The target was the glycerol operon regulatory protein.

Target sequence: MGTSSDVPALRRGLAVLQLLATRAGPVTAGALARELGLPRSSTYHLLAELVAAGFVTHLPEERRYGLGLAAFELGSAYLRHDPLERLARPVLRSLIARTGHTAHLGILHGRETLYLLREQAPHPHATVVTDVGVRLPAQLPASGRAMLGLLPAAQVRALFPSRESFVNRTGRGPVHLPDLRRLLTAGRQRGWAVEDGYVTSGFASVAAPVADHTGHPIAAISTTFRHECEPECDETWPDLATETLRAAAELSARIGGTASPPPRTGESPVPDRRERGTRGSRTGDSRG

Starting binder sequence: MSREERRRKYRELIRLREEFKRLVRRGAPEEEILRVFKRALRVASELDDYLARHLLHFAMYYAKDNPELKERIFKAFLREMVRRARERR

This is the structural model for those sequences.
């Protein structure tokens, strides 16, 4: 029988890259072959091509293979050409001018938050180490939870199907879906997401989602600042959150032209046309 | 690790990042730059794997005009990830 009409060598090479991207660090060729269900000879052939192209790095003394510098640079080039980044940059600059704190633009990619922009405050009080191109488990940063909070509950469950979905970095943060749901509910009721030391000890964030005209989260803006409490405190930083929400609304308007941000949870809905049978929002109780 | 020890290591990471930046800007020998990067990387990885990744992005930004240094930095990062994986077994 002939092979399929696809390009199997390319597909398998991409699978190598995808598998390496999910691992904490470089792995052996044997592990790659086993996990991908490939013969060792095919695996070494794929690795040789990927090394030659710079997408895989061979560590001969460690007998391991990891993602290469070309993969890093490809991701960086993508981030520089994102139209959302271009629209958001002046918004973030205005935000940091008002708050004096570092701000980020993040997007949701699977169950990770990817930071597309960072605008850093000029003051030396705190140096935020999180930068462009960083991927974080979305349940940990305020930015990730701001976006997750706008998704349907079933979609959040699909992104976090088991306890193993919950990576922990500092000893703080949700460790299973009920924890995450409590945090998302609290954020919806408050109107913004908060995070205190879930990503980096000694730093906290507030975040607001940026939604399109249908209410779907397309990004989040966050403000990050130094904060240490012993014992832990229940601070939610409403003054910083107000400025961060204003920035998110400004970006929403730039994305949709002059459209307003979608209403937050708890706002009165417009009357349902089906329910009234005789009314619409424009013609319902019609009083002038 | 205690909250106090974590804070001390975080402050050390900040100092090492600033030293790395200064060395690159002054055109210091690559071996000196790499020694500071590797020390910073060890501290960052002991604190949090995501801090180690952030340090990599920071270093790549300042080394953007030096392809050989970028490659050496990236390899040092990957070696640290191998070391970390072996320690977690």
């Amino acid at each position: 029988m002939g092979t399929s009409s696809d390009v199997p060598a390319l597909r398998r090479g991409l699978a190598v890259l995808q598998l390496l991207a999910t691992r904490a660090g470089p792995v052996t060729a044997g592990a790659l072959a086993r996990e991908l269900g490939l013969p060792r000879s095919s695996t070494y052939h794929l690795l040789a091509e990927l090394v030659a192209a710079g997408f895989v790095t061979h560590l001969p003394e460690e007998r391991r293979y990891g993602l290469g510098l070309a993969a890093f640079e490809l991701g960086s080039a993508y981030l520089r050409h994102d139209p959302l980044e271009r629209l958001a940059r002046p918004v973030l600059r205005s935000l940091i001018a008002r708050t004096g704190h570092t701000a980020h633009l993040g997007i949701l990619h699977g169950r990770e938050t990817l930071y597309l922009l960072r605008e850093q405050a000029p003051h030396p009080h705190a140096t935020v180490v999180t930068d462009v191109g960083v991927r974080l488990p979305a349940q940990l940063p305020a930015s990730g939870r701001a976006m997750l909070g706008l998704l349907p509950a079933a979609q959040v469950r699909a992104l976090f199907p088991s306890r193993e979905s919950f990576v922990n970095r500092t000893g703080r943060g949700p460790v299973h879906l009920p924890d995450l749901r409590r945090l998302l509910t609290a954020g919806r009721q408050r109107g913004w997401a908060v995070e205190d030391g879930y990503v980096t000890s000694g730093f906290a964030s507030v975040a607001a989602p940026v939604a399109d005209h249908t209410g779907h989260p397309i990004a989040a803006i966050s403000t990050t600042f130094r904060h240490e409490c012993e014992p832990e405190c229940d601070e939610t930083w409403p003054d910083l959150a107000t400025e961060t929400l204003r920035a998110a609304a400004e970006l929403s308007a730039r994305i949709g032209g002059t459209a307003s941000p979608p209403p937050r949870t708890g706002e009165s809905p417009v009357p349902d046309r089906r329910e009234r049978g005789t009314r619409g929002s424009r013609t319902g109780d019609s009083r002038g | 690790m205690s909250r106090e020890e974590r804070r001390r290591k975080y402050r050390e990471l900040i100092r090492l990042r600033e030293e790395f930046k200064r060395l690159v800007r002054r055109g210091a020998p690559e071996e000196e730059i790499l020694r500071v990067f590797k020390r910073a990387l060890r501290v960052a990885s002991e604190l949090d794997d995501y801090l180690a990744r952030h340090l990599l992005h920071f270093a790549m930004y300042y080394a953007k005009d030096n392809p050989e240094l970028k490659e050496r930095i990236f390899k040092a990062f990957l070696r640290e990830m191998v070391r970390r994986a072996r320690e977690r077994r």

All structures, and all gains, losses and ties in affinity, were computational estimates rather than measurements.

With R6K, Y10F, L51I and M81Q in the binder, predicted affinity was essentially unchanged. Neither the starting design nor this mutant could be placed reliably on the target, so no contacts could be compared. The starting design remained the parent.

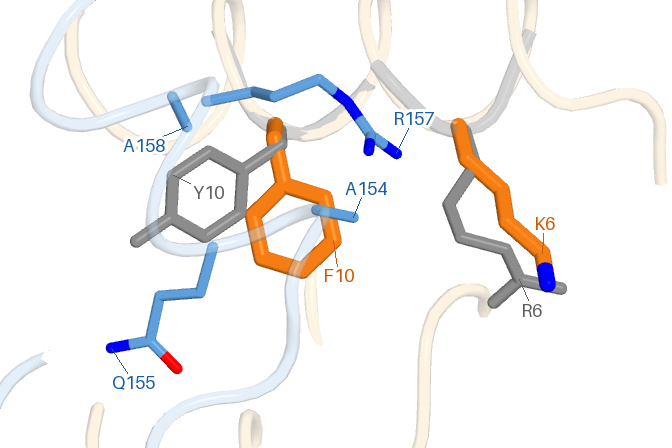
Y10F and R6K near target A154, Q155, R157 and A158, with the old binder overlaid on the new pose (old side chains gray, new orange, target residues blue). Here and below, any dashes link polar atoms that lie close in one sampled model; the text counts only contacts that most of the models share.

The substitutions R6I, R7K, K64R and F74W enhanced predicted affinity. A defined pose emerged, in which W74 on binder helix 4 lay against target L67, G68, L69 and F72 and hydrogen-bonded to the L67 backbone. Tryptophan plausibly suited this patch because it offers both a broad nonpolar face and a donor that phenylalanine lacks. K7 on helix 1 paired with target E228, while I6 and R64 made no persistent contact. All four were carried forward.

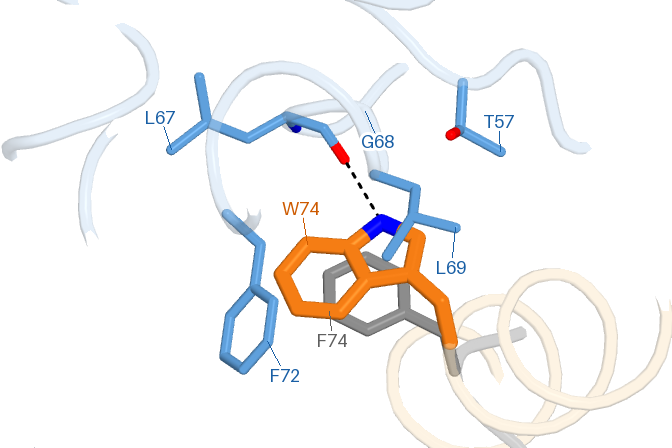
F74W with target T57, L67, G68, L69 and F72.

M60Y, E71M and V82D were evaluated together, and the prediction was strongly unfavorable. The pose became indeterminate. In the parent, M60 on helix 3 had rested on target L69 and F72, E71 on L69, and V82 on P26, E62 and R64. A bulkier ring at 60 or an acid beside target E62 may have been responsible.

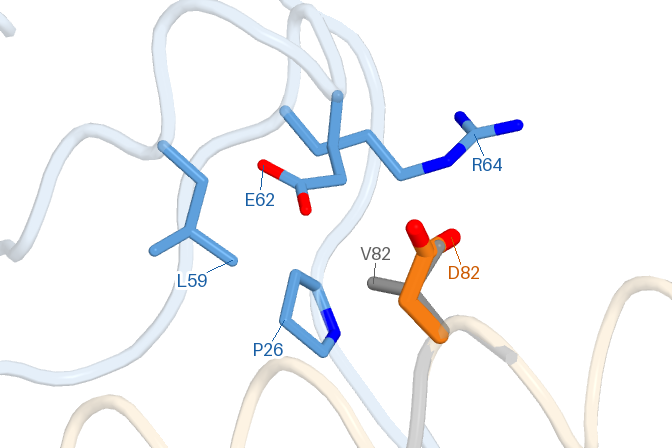
V82D overlaid on the parent's pose, with target P26, L59, E62 and R64.

The K75R/A85M mutant was classified as affinity-enhancing in the model. On helix 4, R75 kept the lysine's contact with target T57 and added a hydrogen bond to the H58 backbone. M85 reached target G25, whereas alanine had made no lasting contact. Longer reach may have helped at both sites, and the mutant became the parent.

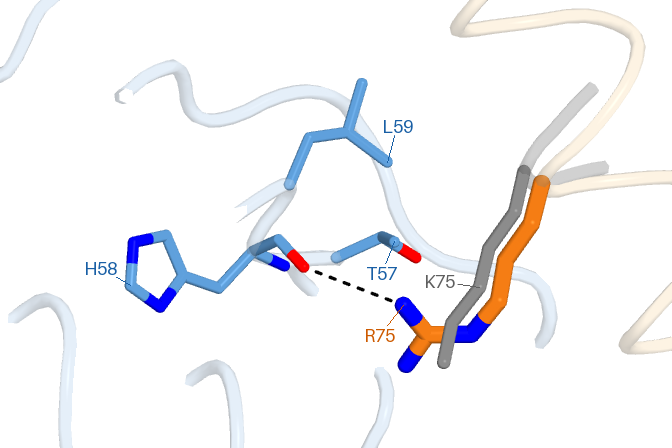
K75R with target T57, H58 and L59.

The binder bearing H57R and V82K was predicted to engage the target far less tightly than the parent. No reliable pose remained. H57 on helix 3 had fitted against target F72, D131, V132 and G133, hydrogen-bonding to the V132 backbone, and a long arginine may not have fitted there. K82 also introduced a positive charge where valine had touched target R64.

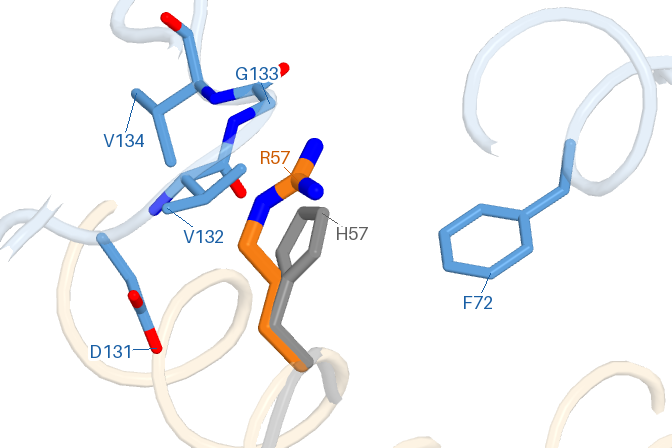
H57R overlaid on the parent's pose, with target F72, D131, V132, G133 and V134.

Once L78M and V82W were introduced, computed affinity was lower. The binding mode again became uncertain. L78 had contacted target P26 and T57, and V82 shared P26 with it. Acidic, basic and bulky replacements at 82 had now all accompanied losses, suggesting a preference for a small nonpolar residue, although none was tested alone.

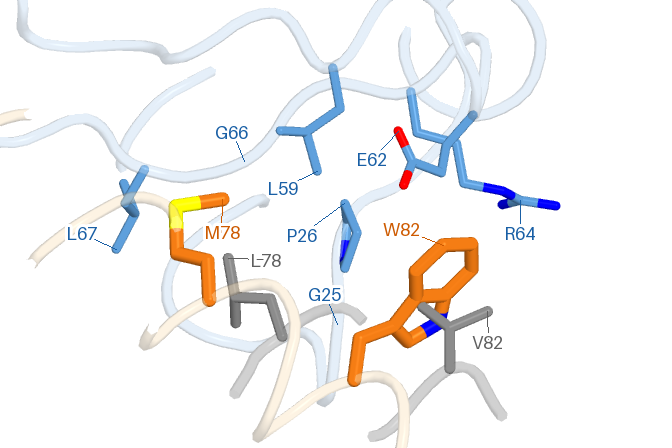
V82W and L78M with target G25, P26, L59, E62, R64, G66 and L67.

The substitutions Y50V, L51H and W74T sharply reduced predicted affinity. This mutant could not be positioned with confidence. On helix 3, Y50 had lain against target L136 and R169, while L51 only grazed V129. Removing the rings at 50 and 74 probably sacrificed packing, along with the bond from W74 to the target backbone.

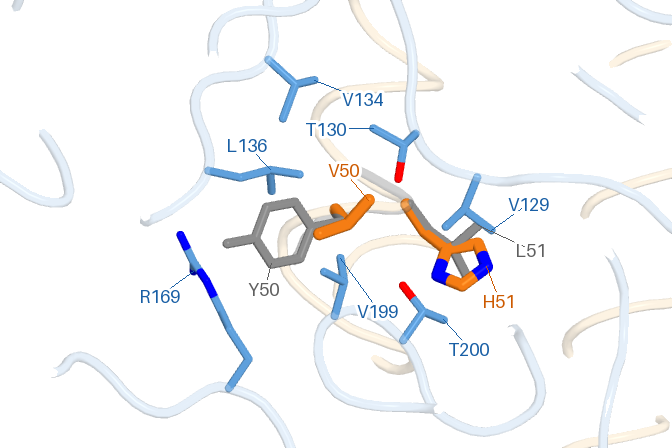
Y50V and L51H overlaid on the parent's pose, with target V129, T130, V134, L136, R169, V199 and T200.

Y10F, I33V and Y61R were assessed together, and the computed effect was favorable. None of the original residues had touched the target consistently. F10 on helix 1, lacking the hydroxyl, settled against target R169, T170, T200 and S201. R61 on helix 3 formed a salt bridge with target D131 despite the nearby positive charge of R118, while V33 stayed out of contact. Binder L51 also gained contact with target R169, and H54 a bond to the D131 backbone. All three substitutions were retained.

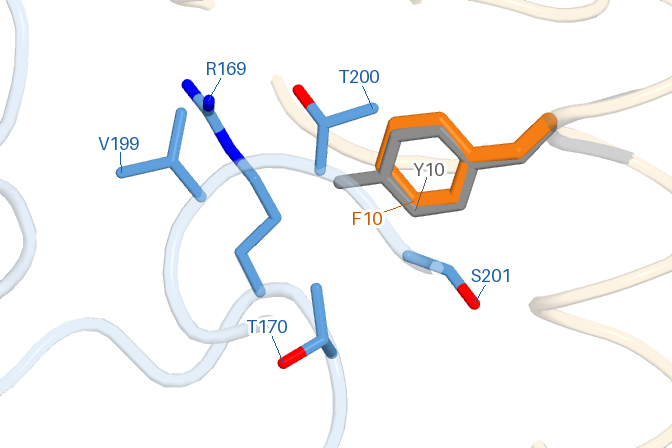
Y10F with target R169, T170, V199, T200 and S201, the old binder overlaid on the new pose.

The model classed the H54E/M81Q mutant as affinity-enhancing. H54 on helix 3 had contacted target T130, D131, V134 and L136 and bonded to the D131 and R135 backbones. E54 kept only the V134 contact but formed a salt bridge with target R169, which binder F10 no longer touched. On helix 4, Q81 preserved methionine's contact with target G25, added P26 and hydrogen-bonded to the A24 backbone. The new polar interactions apparently outweighed the losses, and both substitutions were kept.

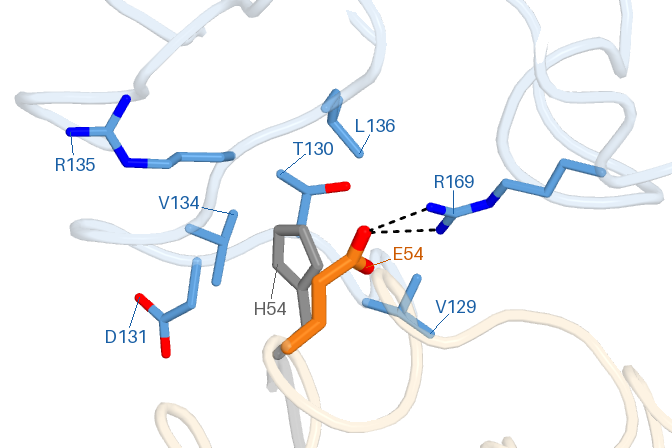
H54E with target V129, T130, D131, V134, R135, L136 and R169.

The binder carrying K21M and E54R was expected to bind less tightly than the parent. The pose shifted, and R54 lay against target P83, L84 and E85 instead of pairing with R169, consistent with charge repulsion. Binder D48 and Y50 found new partners, but I6 and F10 lost target T170, and K7 lost its salt bridge, by then with E230. Position 21 made no stable contact in either design.

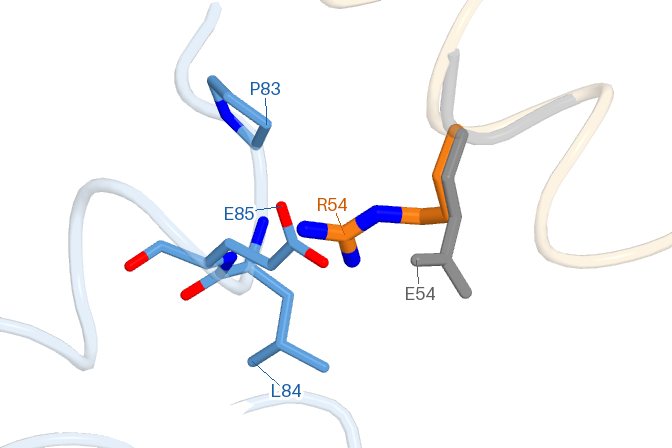
E54R with target P83, L84 and E85, the old binder overlaid on the new pose.

With R61K and Q81H in place, modelled affinity was lower. K61 still paired with target D131 near R118, and H81 still bonded to the A24 backbone. However, H81 leaned on target A24 and G25 rather than G25 and P26, and binder M85 lost G25. These modest changes did not clearly explain the decline.

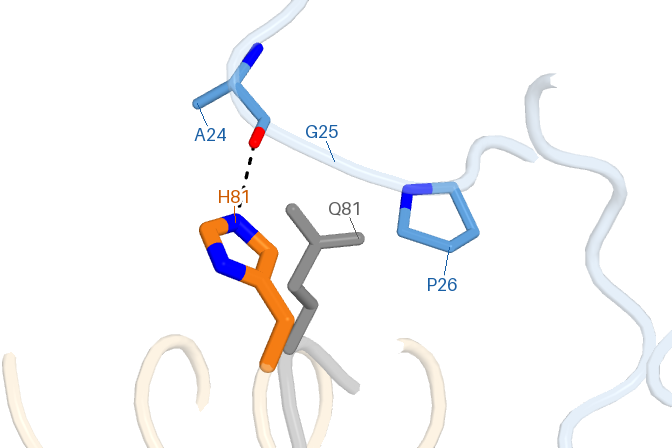
Q81H with target A24, G25 and P26.

The R17A and R53Q substitutions increased predicted affinity. R17 on helix 1 had contacted target V129 and bonded to the V128 and V129 backbones, whereas A17 only brushed T127 and V129. Q53 on helix 3 gave up a marginal contact with target V134. Elsewhere, binder R3 gained a bond to the target G171 backbone, and E54 gained a bond to T130 and contact with L136. Removing the arginines may have let neighboring residues seat better. This mutant became the parent.

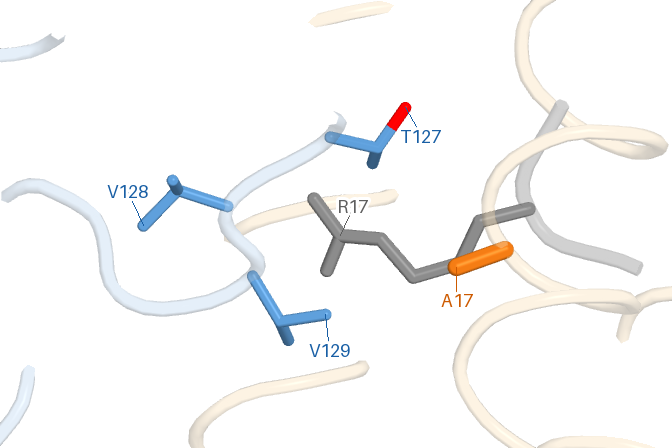
R17A with target T127, V128 and V129.

I14E, L41I and L51K were evaluated jointly, and the prediction was neutral. Position 14 on helix 1 traded nonpolar contact with target F203 for a salt bridge with R226. K51 hydrogen-bonded to target T200 and still touched R169, but now carried a like charge. Binder F10 regained R169, and position 41 remained out of contact. Gains and costs may have cancelled, and the parent was retained.

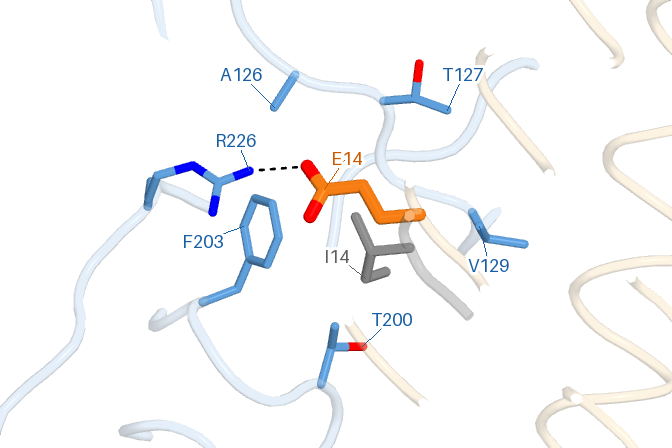
I14E with target A126, T127, V129, T200, F203 and R226.

The I14E/F77Y mutant was computed to be affinity-neutral. E14 again exchanged target F203 for R226, binder R3 lost its bond to target G171, and position 77 on helix 4 had no regular partner before or after. The salt bridge seemed to offer no net advantage, and the parent stood.

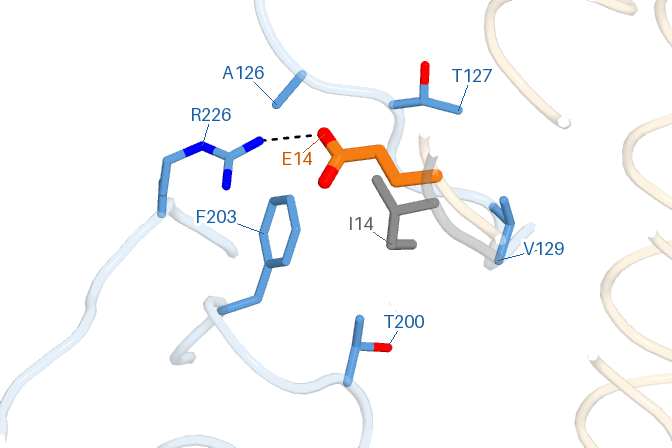
I14E with target A126, T127, V129, T200, F203 and R226.

The binder bearing E54D and L78S was predicted to engage the target less tightly than the parent. The shorter D54 kept target V134 and the R169 salt bridge but lost T130 and L136. S78 touched target L59 instead of P26 and T57. Binder L56 lost target F72, although R86 gained a bond to the E62 backbone. Reduced packing was the likely cost.

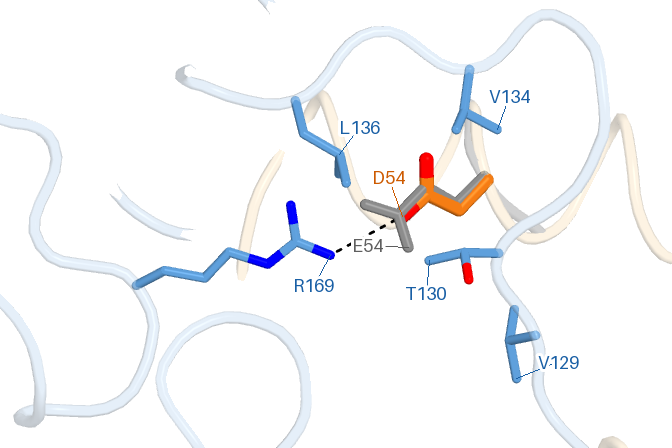
E54D with target V129, T130, V134, L136 and R169.

The best design was therefore the R17A/R53Q mutant, which had a confidently modelled interface and far higher predicted affinity than the start. It carried R6I, R7K, Y10F, R17A, I33V, R53Q, H54E, Y61R, K64R, F74W, K75R, M81Q and A85M.

Final binder sequence: MSREEIKRKFRELIRLAEEFKRLVRRGAPEEEVLRVFKRALRVASELDDYLAQELLHFAMRYARDNPELKERIWRAFLREQVRRMRERR

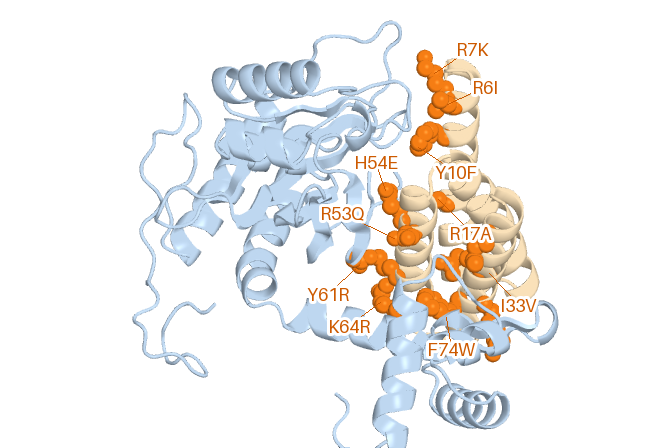
The final complex, with the target pale blue, the binder pale orange and side chains that differ from the start as orange spheres.

Although no substitution was tested alone, the predictions favored a nonpolar core: binder W74, L56, H57 and M60 around target F72, with compact L78 and V82 at target P26. Along the adjoining target backbone, they favored hydrogen-bonding side chains, R75 for H58 and Q81 for A24. Around target R169, they favored glutamate at binder position 54, supported by D48, with aromatic Y50 on target L136 and F10 on T170, T200 and S201. Binder R61 complemented target D131, position 17 did well with a small residue, and position 14 accepted isoleucine or glutamate. The predictions disfavored mutants with charge or bulk at 82, arginine at 57, a reversed or shortened charge at 54, or smaller residues at 50, 74 and 78.